# Reshaping a minibinder against Aphanomyces arsenate reductase

The starting design was a 65-residue, three-helix minibinder set against a largely helical face of arsenate reductase from Aphanomyces. All structures and binding effects described here came from computational prediction, not from experiment.

Target sequence, possibly one domain of the protein: MPTATVYLNFGCGTCRKAHDLLTAYMADPTNPKLDLTIVEYVKTKLDVATIKSLLSLLFPEDPSPSPLLMMRTTSEEFRTLKLDALDPVADREALIEAMSVEPLLIARPIFVKDGRAIIARPHDRLYELLKADYTRDEPHPVDDYC

Starting design: QPEPDFESPEFREFMREIFRRYRRRYERRGDGSYYYYQIYEMLGNPSFLRLMWRVFLRDRRRRRQ

The predicted pose of the binder on its target:
């Protein structure tokens, strides 16, 4: 049975929609079986090793992807900690450490399946890993993370 | 190579301002204990202190432009 992991925060509407989609997907007997692990990462926090793994899975063609690509850079938490003062290249490790200490900085939901990961914003991006021929035609919304 | 000086008055004032803003985010009437648990956890974390020292130095440098 293929395993998948979703990192989410139920306080976020997009995360609830992603969870509902995954639940309906798993309940449908015509879909492949899925062994889903749900990680409420704000409660548990994520260590640096996990964050680095997620970053590389999210951006596999980039040998050194910026941590900012998986962060909620418009959030109040990002502003309060003054993380915009950091240089995303020179201070790469500091940005990763920030996510381990304050998990609210991490973009959500993150879905991992078969050695690949996506940020499911909007939630129907889950189909990119659940369906072989999925194509999303709608324009991406303006950067408005919950 | 310079070692952080977490006791410097300038850094301590920087951290007090950060935590004052953080308090406003977590403020609940009659329940300041949640905020204090978060602060104690953060202040006891050497990785967090090193992060904030780096932010402090970067913030100070950009203010001097």
């Amino acid at each position: 049975m293929p395993t998948a992991t979703v990192y989410l925060n139920f306080g976020c509407g997009t995360c609830r929609k992603a969870h509902d989609l995954l639940t309906a997907y798993m309940a449908d007997p015509t879909n492949p079986k899925l062994d889903l692990t749900i990680v409420e990462y704000v409660k548990t926090k994520l260590d640096v090793a996990t964050i680095k793994s997620l970053l590389s899975l999210l951006f596999p063609e980039d040998p050194s992807p910026s941590p900012l690509l998986m962060m909620r850079t418009t959030s109040e938490e990002f502003r309060t900690l003054k993380l915009d003062a950091l240089d995303p290249v020179a201070d790469r490790e500091a940005l990763i450490e920030a996510m381990s200490v304050e998990p609210l900085l991490i973009a959500r939901p993150i879905f991992v399946k078969d050695g690949r990961a996506i940020i499911a914003r909007p939630h129907d991006r889950l189909y990119e890993l659940l369906k072989a021929d999925y194509t999303r035609d709608e324009p991406h919304p303006v950067d408005d993370y919950c | 190579q310079p070692e952080p000086d977490f006791e410097s008055p300038e850094f301590r004032e920087f951290m007090r301002e950060i935590f004052r803003r953080y308090r406003r985010r977590y403020e609940r009437r009659g329940d300041g204990s949640y905020y204090y648990y978060q602060i104690y956890e953060m202040l006891g974390n050497p990785s967090f202190l090193r992060l904030m020292w780096r932010v402090f130095l970067r913030d100070r440098r950009r203010r001097r432009q």

Helix 3 of the binder supplied most of the interface. Its Phe48, Leu51, Met52 and Val55 covered a nonpolar patch formed by target Leu81, Leu86, Ala94, Ala98 and Val101, while its Arg54, Arg58 and Arg62 paired with target aspartates. Helix 1 ran along the target from Glu76 to Lys82, and helix 2 added a salt bridge from Glu41 to target Lys45. Each mutant was built on the current lead, initially this design, and compared with it.

## Helix 1 beside target Glu76 and Glu77

According to the structural model, R25F with R63N greatly decreased binding. Binder Arg25 had formed a salt bridge with target Glu76, and binder Arg63 had sat near the like charge of target Lys82. The mutant could not be placed reliably on the target, so there were no new contacts to explain the loss.

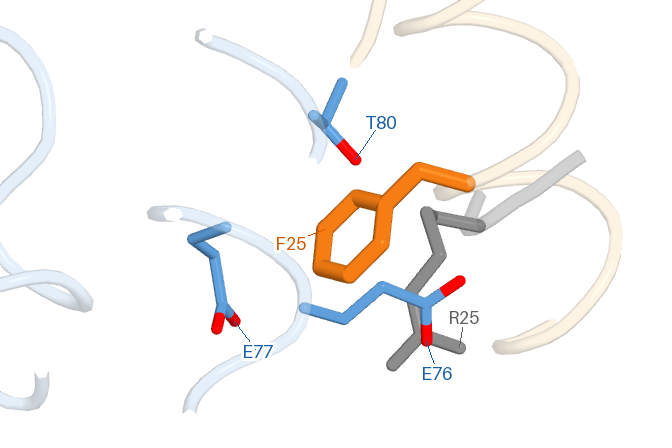
R25F near target Glu76, Glu77 and Thr80, with the old side chain gray, the new one orange and target residues blue. Throughout, dashed lines are the polar contacts of just the one model drawn; the text counts only contacts that most of the models share.

The R25L and Y37R changes were predicted to boost affinity. Binder Leu25 gave up the salt bridge but lay against both Glu76 and Glu77 of the target, while position 37 made no lasting contact before or after. Binder Arg29 gained a salt bridge to target Glu77, and binder Gln38 a hydrogen bond to target Lys45. Leucine may have covered the glutamates' nonpolar stems while a nearby arginine met their charge. This mutant became the current lead.

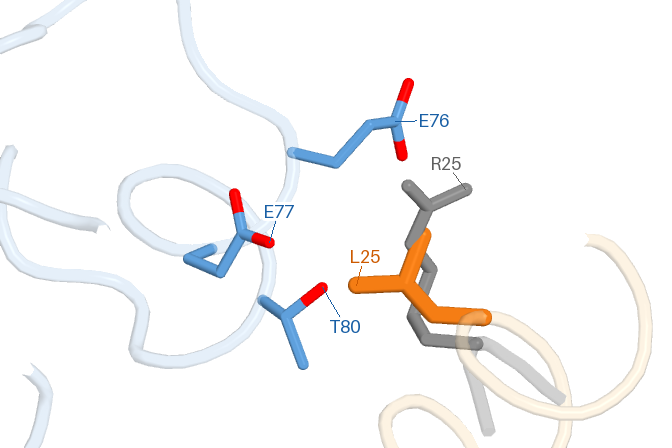
R25L beside target Glu76, Glu77 and Thr80.

## Helix 3 and the surface around target Leu81 and Lys82

Together, Q38W, F48Y, R54F and R58K were expected to weaken the complex. Binder Trp38 traded hydrogen bonds with target Lys45, Val101 and Glu102 for contact with Thr80 and Leu81, and binder Tyr48 added a hydrogen bond to target Glu102. At target Asp91, binder Lys58 kept its salt bridge but Phe54 could not. Binder Phe14 and Ile18 also lost their contacts, suggesting that the added bulk had shifted helix 1. The changes were dropped.

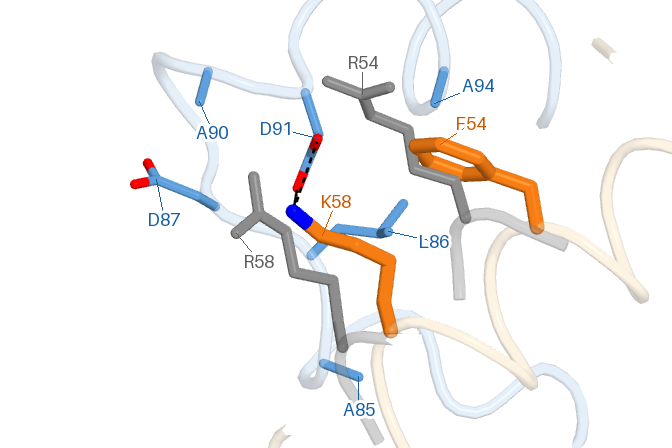
R54F and R58K among target Ala85, Leu86, Asp91 and Ala94.

For S47K with R58A, predicted affinity came out essentially flat, and the lead stayed. Binder Lys47 only grazed target Glu97, to which serine had hydrogen-bonded. Binder Ala58 still touched target Ala85 but had no salt bridge to Asp91. Neither polar link seemed essential, perhaps because water competes well for exposed groups.

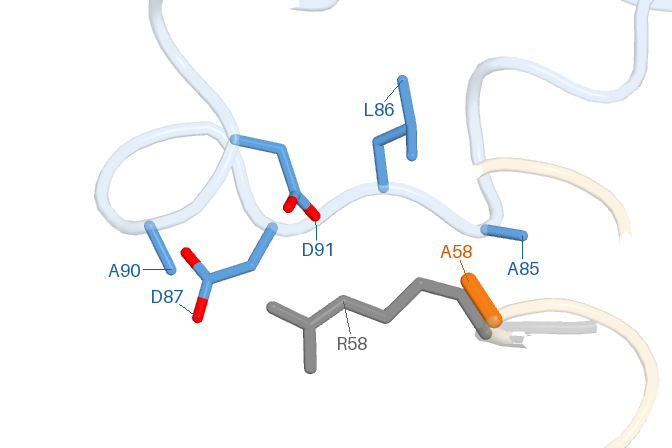
R58A near target Ala85, Leu86 and Asp91.

R54K and R63K were evaluated together, and the computed call was neutral. Binder Lys54 preserved the salt bridge to target Asp91 and also touched Leu86, while binder Lys63 remained near target Lys82. Both changes conserved charge, which probably explained the similar result. Neither was kept.

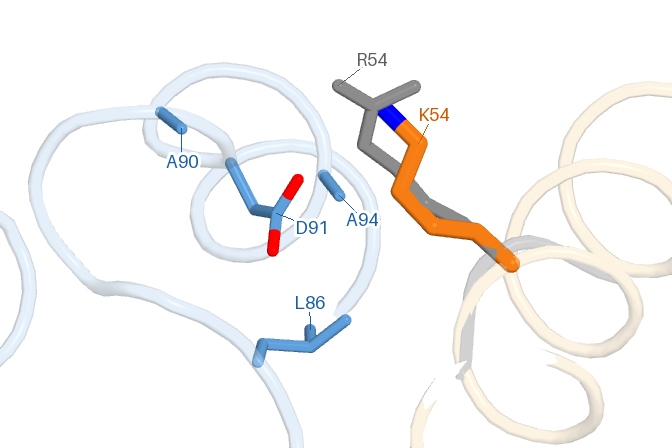
R54K facing target Leu86, Asp91 and Ala94.

The mutant carrying F14M and N45E was modelled to bind about as strongly as the current lead, which it did not replace. Binder Met14 rested on target Lys82 as phenylalanine had. Binder Asn45 had only brushed target Val101, and glutamate found no stable partner, so both positions appeared peripheral.

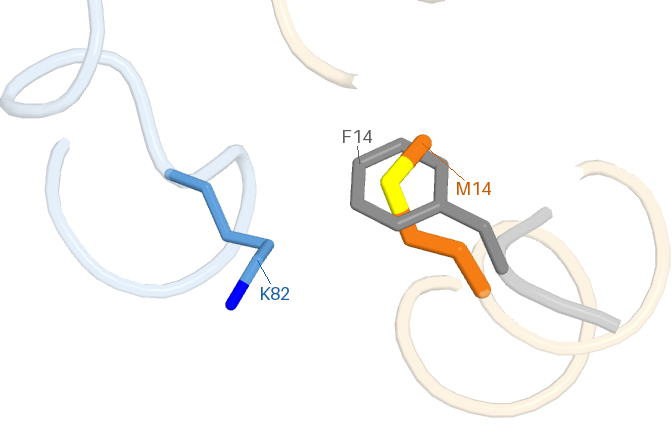
F14M next to target Lys82.

In the structural model, R29H with F48V sharply decreased binding, and the pair was discarded. Binder Phe48 had spanned target Leu81 and Val101, whereas valine touched Glu97 instead. Binder His29 exchanged a salt bridge with target Glu77 for a hydrogen bond to Glu76, and binder Phe14 and Ile18 lost their contacts. Removing a large ring from the nonpolar patch was a plausible cause, though the two changes were not separated.

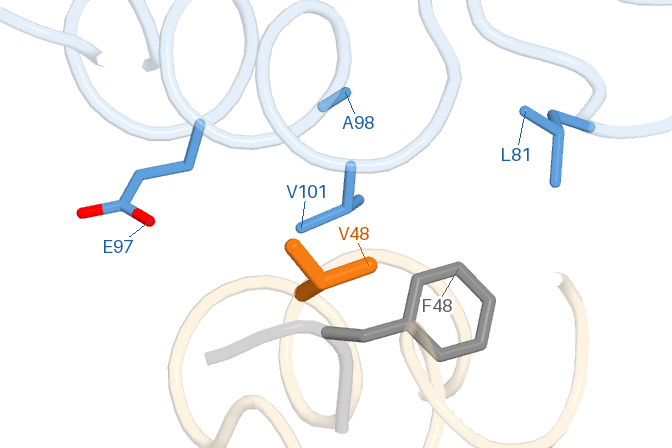
F48V among target Leu81, Glu97, Ala98 and Val101.

The combination of I18A, R21V, F48Q and R63L was predicted to compromise affinity severely, and was also discarded. It removed two positive charges near target Lys82, but also binder Ile18 and Phe48, which had both covered target Leu81. No dependable bound arrangement emerged, so blaming the lost nonpolar cover remained an inference.

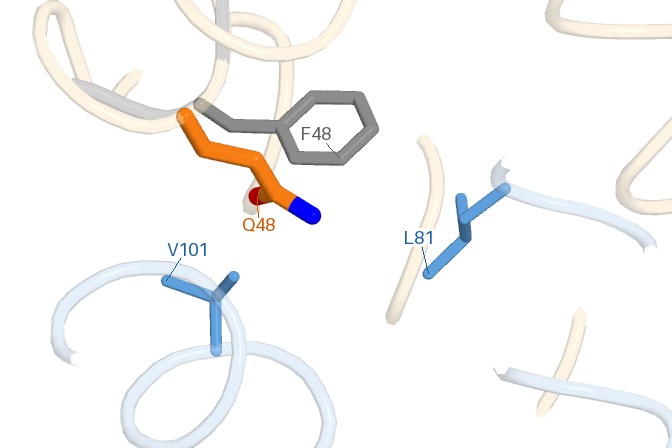
F48Q with target Leu81 and Val101.

I18L with F48L was expected to weaken the complex greatly, leaving the lead in place. Binder Leu48 reached target Val101 but no longer Leu81, and binder Leu18 lost the hold that isoleucine had on target Leu81 and Lys82. Both replacements were still hydrophobic, which suggested that this surface needed a particular shape and reach as well.

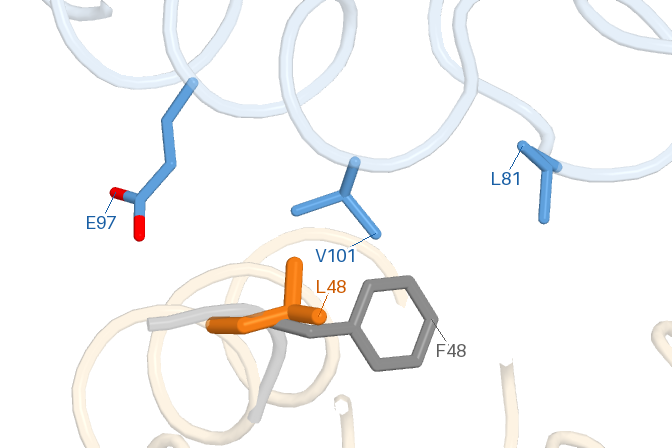
F48L near target Leu81, Glu97 and Val101.

With F14D and R63D, computed affinity registered about level, and the lead was retained. Binder Phe14 had leaned on target Lys82, and binder Arg63 had placed a like charge near it. Aspartate can pair with lysine, but neither new side chain settled against the target. An opposite charge in the general neighborhood was apparently not enough.

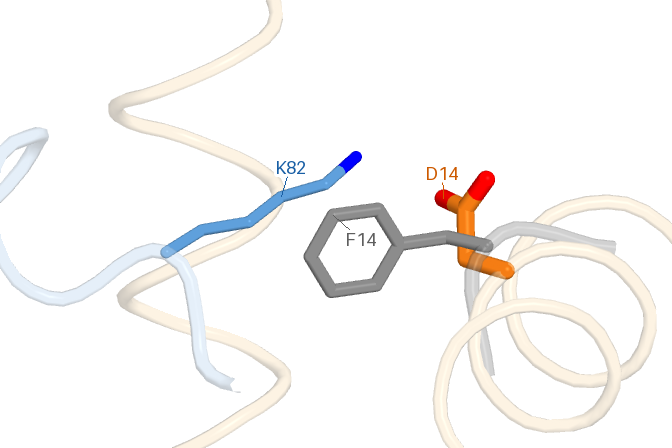
F14D and target Lys82.

## The edges of the interface, at target Ala85 and Leu104

Y26F, L51F, V55M and R62L were assessed as a set, and the predicted verdict was strongly unfavorable. Binder Tyr26 had hydrogen-bonded to target Glu102, and binder Arg62 had paired with target Asp84. Binder Leu51 had fitted against target Ala94 and Ala98, and binder Val55 against target Lys82 and Leu86. Larger side chains may have crowded those two sites, but the mutant gave no trustworthy complex in which to check, and it was set aside.

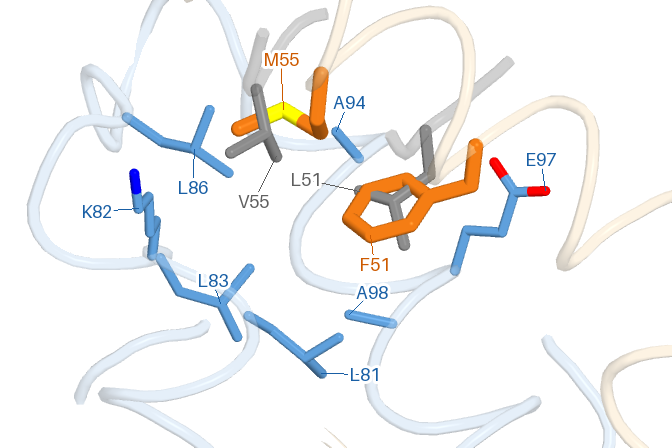
L51F and V55M with target Lys82, Leu86, Ala94 and Ala98.

The mutant with Y26M, I39A, S47A and D59L was predicted to bind more strongly than the current lead. Binder Leu59 replaced a salt bridge to target Lys82 with packing against Lys82 and Ala85. Binder Met26 stayed on target Leu104 without tyrosine's hydrogen bond to Glu102, a residue that binder Met42 now touched. Binder Ala47 lost the hydrogen bond to target Glu97, and position 39 remained out of contact.

Nonpolar packing may have been worth more here than polar links, whose partners must shed water to meet, although no single change could be credited. All four were carried forward in the new lead.

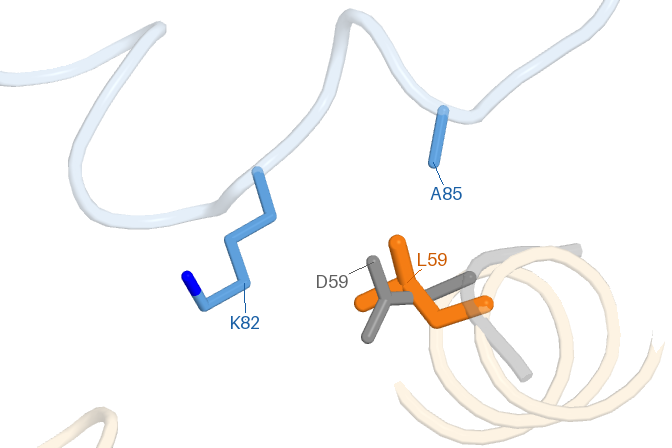
D59L beside target Lys82 and Ala85.

## Along helix 1

According to the model, L25K with R29K decreased binding, so the lead stood. Binder Lys25 gained a salt bridge to target Glu77 but packed only against Glu76. Binder Lys29 paired with Glu76 alone, where arginine had engaged both glutamates, and binder Met26 slipped off target Leu104. A leucine for packing and an arginine for charge seemed to suit this acidic spot better than two lysines.

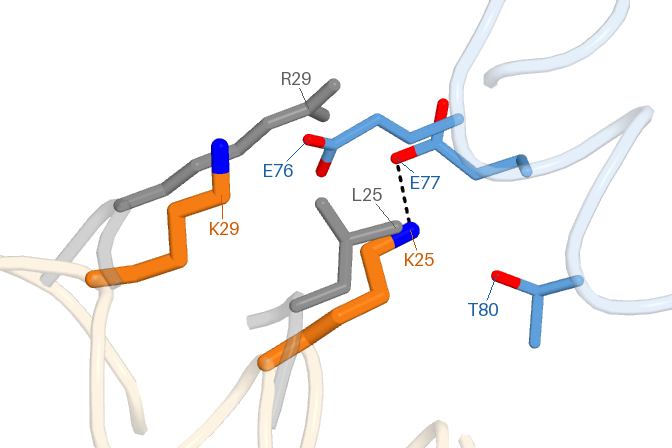
L25K and R29K facing target Glu76, Glu77 and Thr80.

The F14M and R64Q changes were predicted to leave affinity much as it was, and were not adopted. In this lead, binder Phe14 only skimmed target Lys82, and methionine made no persistent contact. Binder position 64 had none with either side chain, so there was probably little to lose.

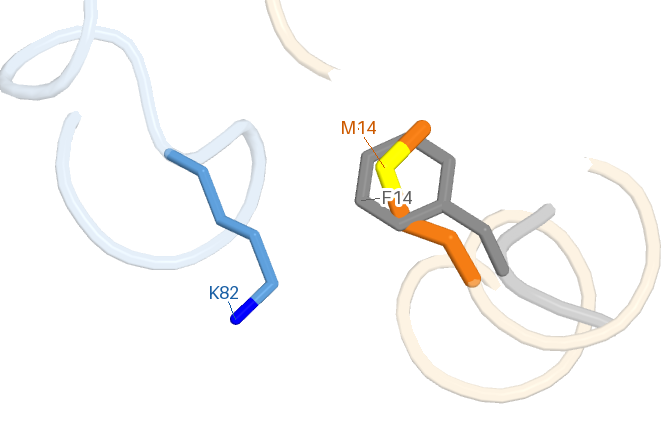
F14M shown with target Lys82.

## Around target Val101 and across the nonpolar patch

M42K with N45D was expected to weaken the complex. Binder Lys42 kept methionine's contact with target Glu102, adding a salt bridge to it and a hydrogen bond to the backbone of target Val101. Binder Asp45, like asparagine, hardly reached Val101. However, binder Tyr34 lost its hydrogen bond to target Glu102 and its contact with Leu104, and binder Gln38 lost its bond to the Val101 backbone. The lysine may have competed with its neighbors for the same partners, and the pair was not kept.

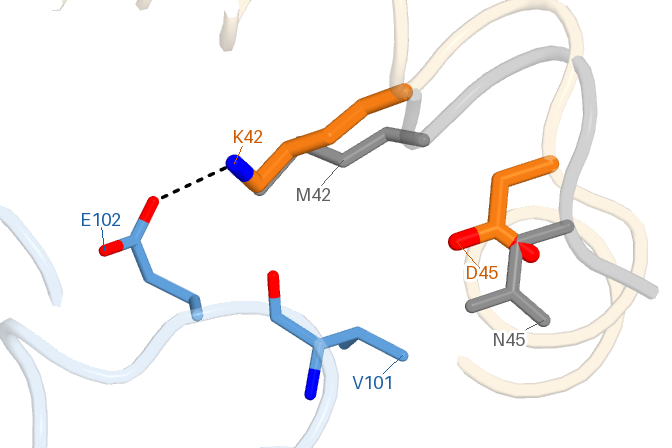
M42K and N45D near target Val101 and Glu102.

For M26W, F48W, V55Q and R62I, predicted affinity was far down. Binder Trp26 and Ile62 lost touch with target Leu104 and Ala85, respectively. Binder Trp48 kept target Leu81 but exchanged Val101 for Leu83 and Ala98, while binder Gln55 hydrogen-bonded to the target backbone at Leu81 and Lys82. Binder Ile18 and Tyr22 lost contacts too, so the new interactions may have come at the cost of the seating of helix 1.

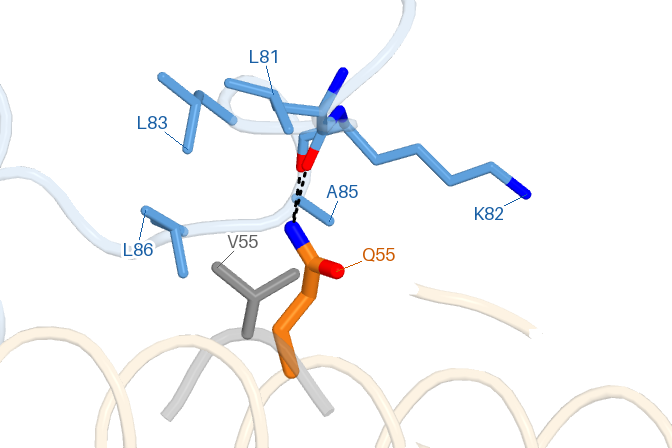
V55Q among target Leu81, Lys82 and Leu86.

## The interface as a whole

The best design overall carried R25L, Y26M, Y37R, I39A, S47A and D59L, and was predicted to bind better than the start, with a confidently modelled interface.

Final design: QPEPDFESPEFREFMREIFRRYRRLMERRGDGSYYYRQAYEMLGNPAFLRLMWRVFLRLRRRRRQ

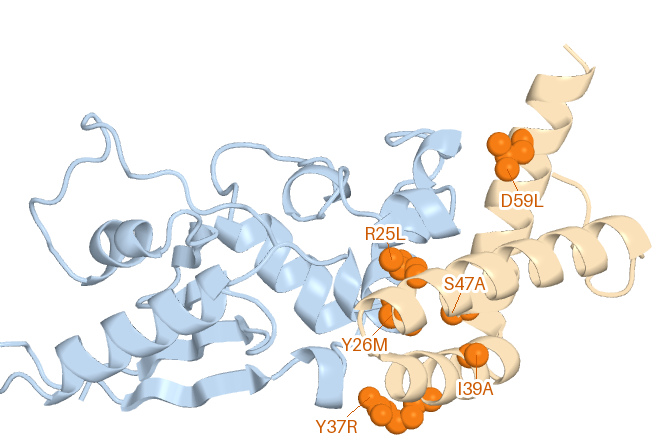
The final complex, with the target pale blue, the binder pale orange and side chains that differ from the start as orange spheres.

The predictions favored a closely fitted nonpolar center on the binder: Phe48 across target Leu81 and Val101, supported by Leu51, Met52 and Val55, with Ile18 and Tyr22 seating helix 1. Around it they favored the binder's nonpolar Leu25, Met26 and Leu59, with Arg29 facing target Glu76 and Glu77, and arginine or lysine at binder position 54 facing target Asp91. Binder Tyr34, Gln38 and Glu41 supplied polar partners for target Glu102 and Lys45, while binder positions 14, 47, 58, 63 and 64 tolerated some variation.

The models argued against replacing binder Phe48: every mutant that did so fared worse, although each carried other changes. With the same caveat, they disfavored enlarging binder positions 51 and 55, putting phenylalanine or lysine at position 25, and adding a salt bridge at the expense of existing packing and hydrogen bonds.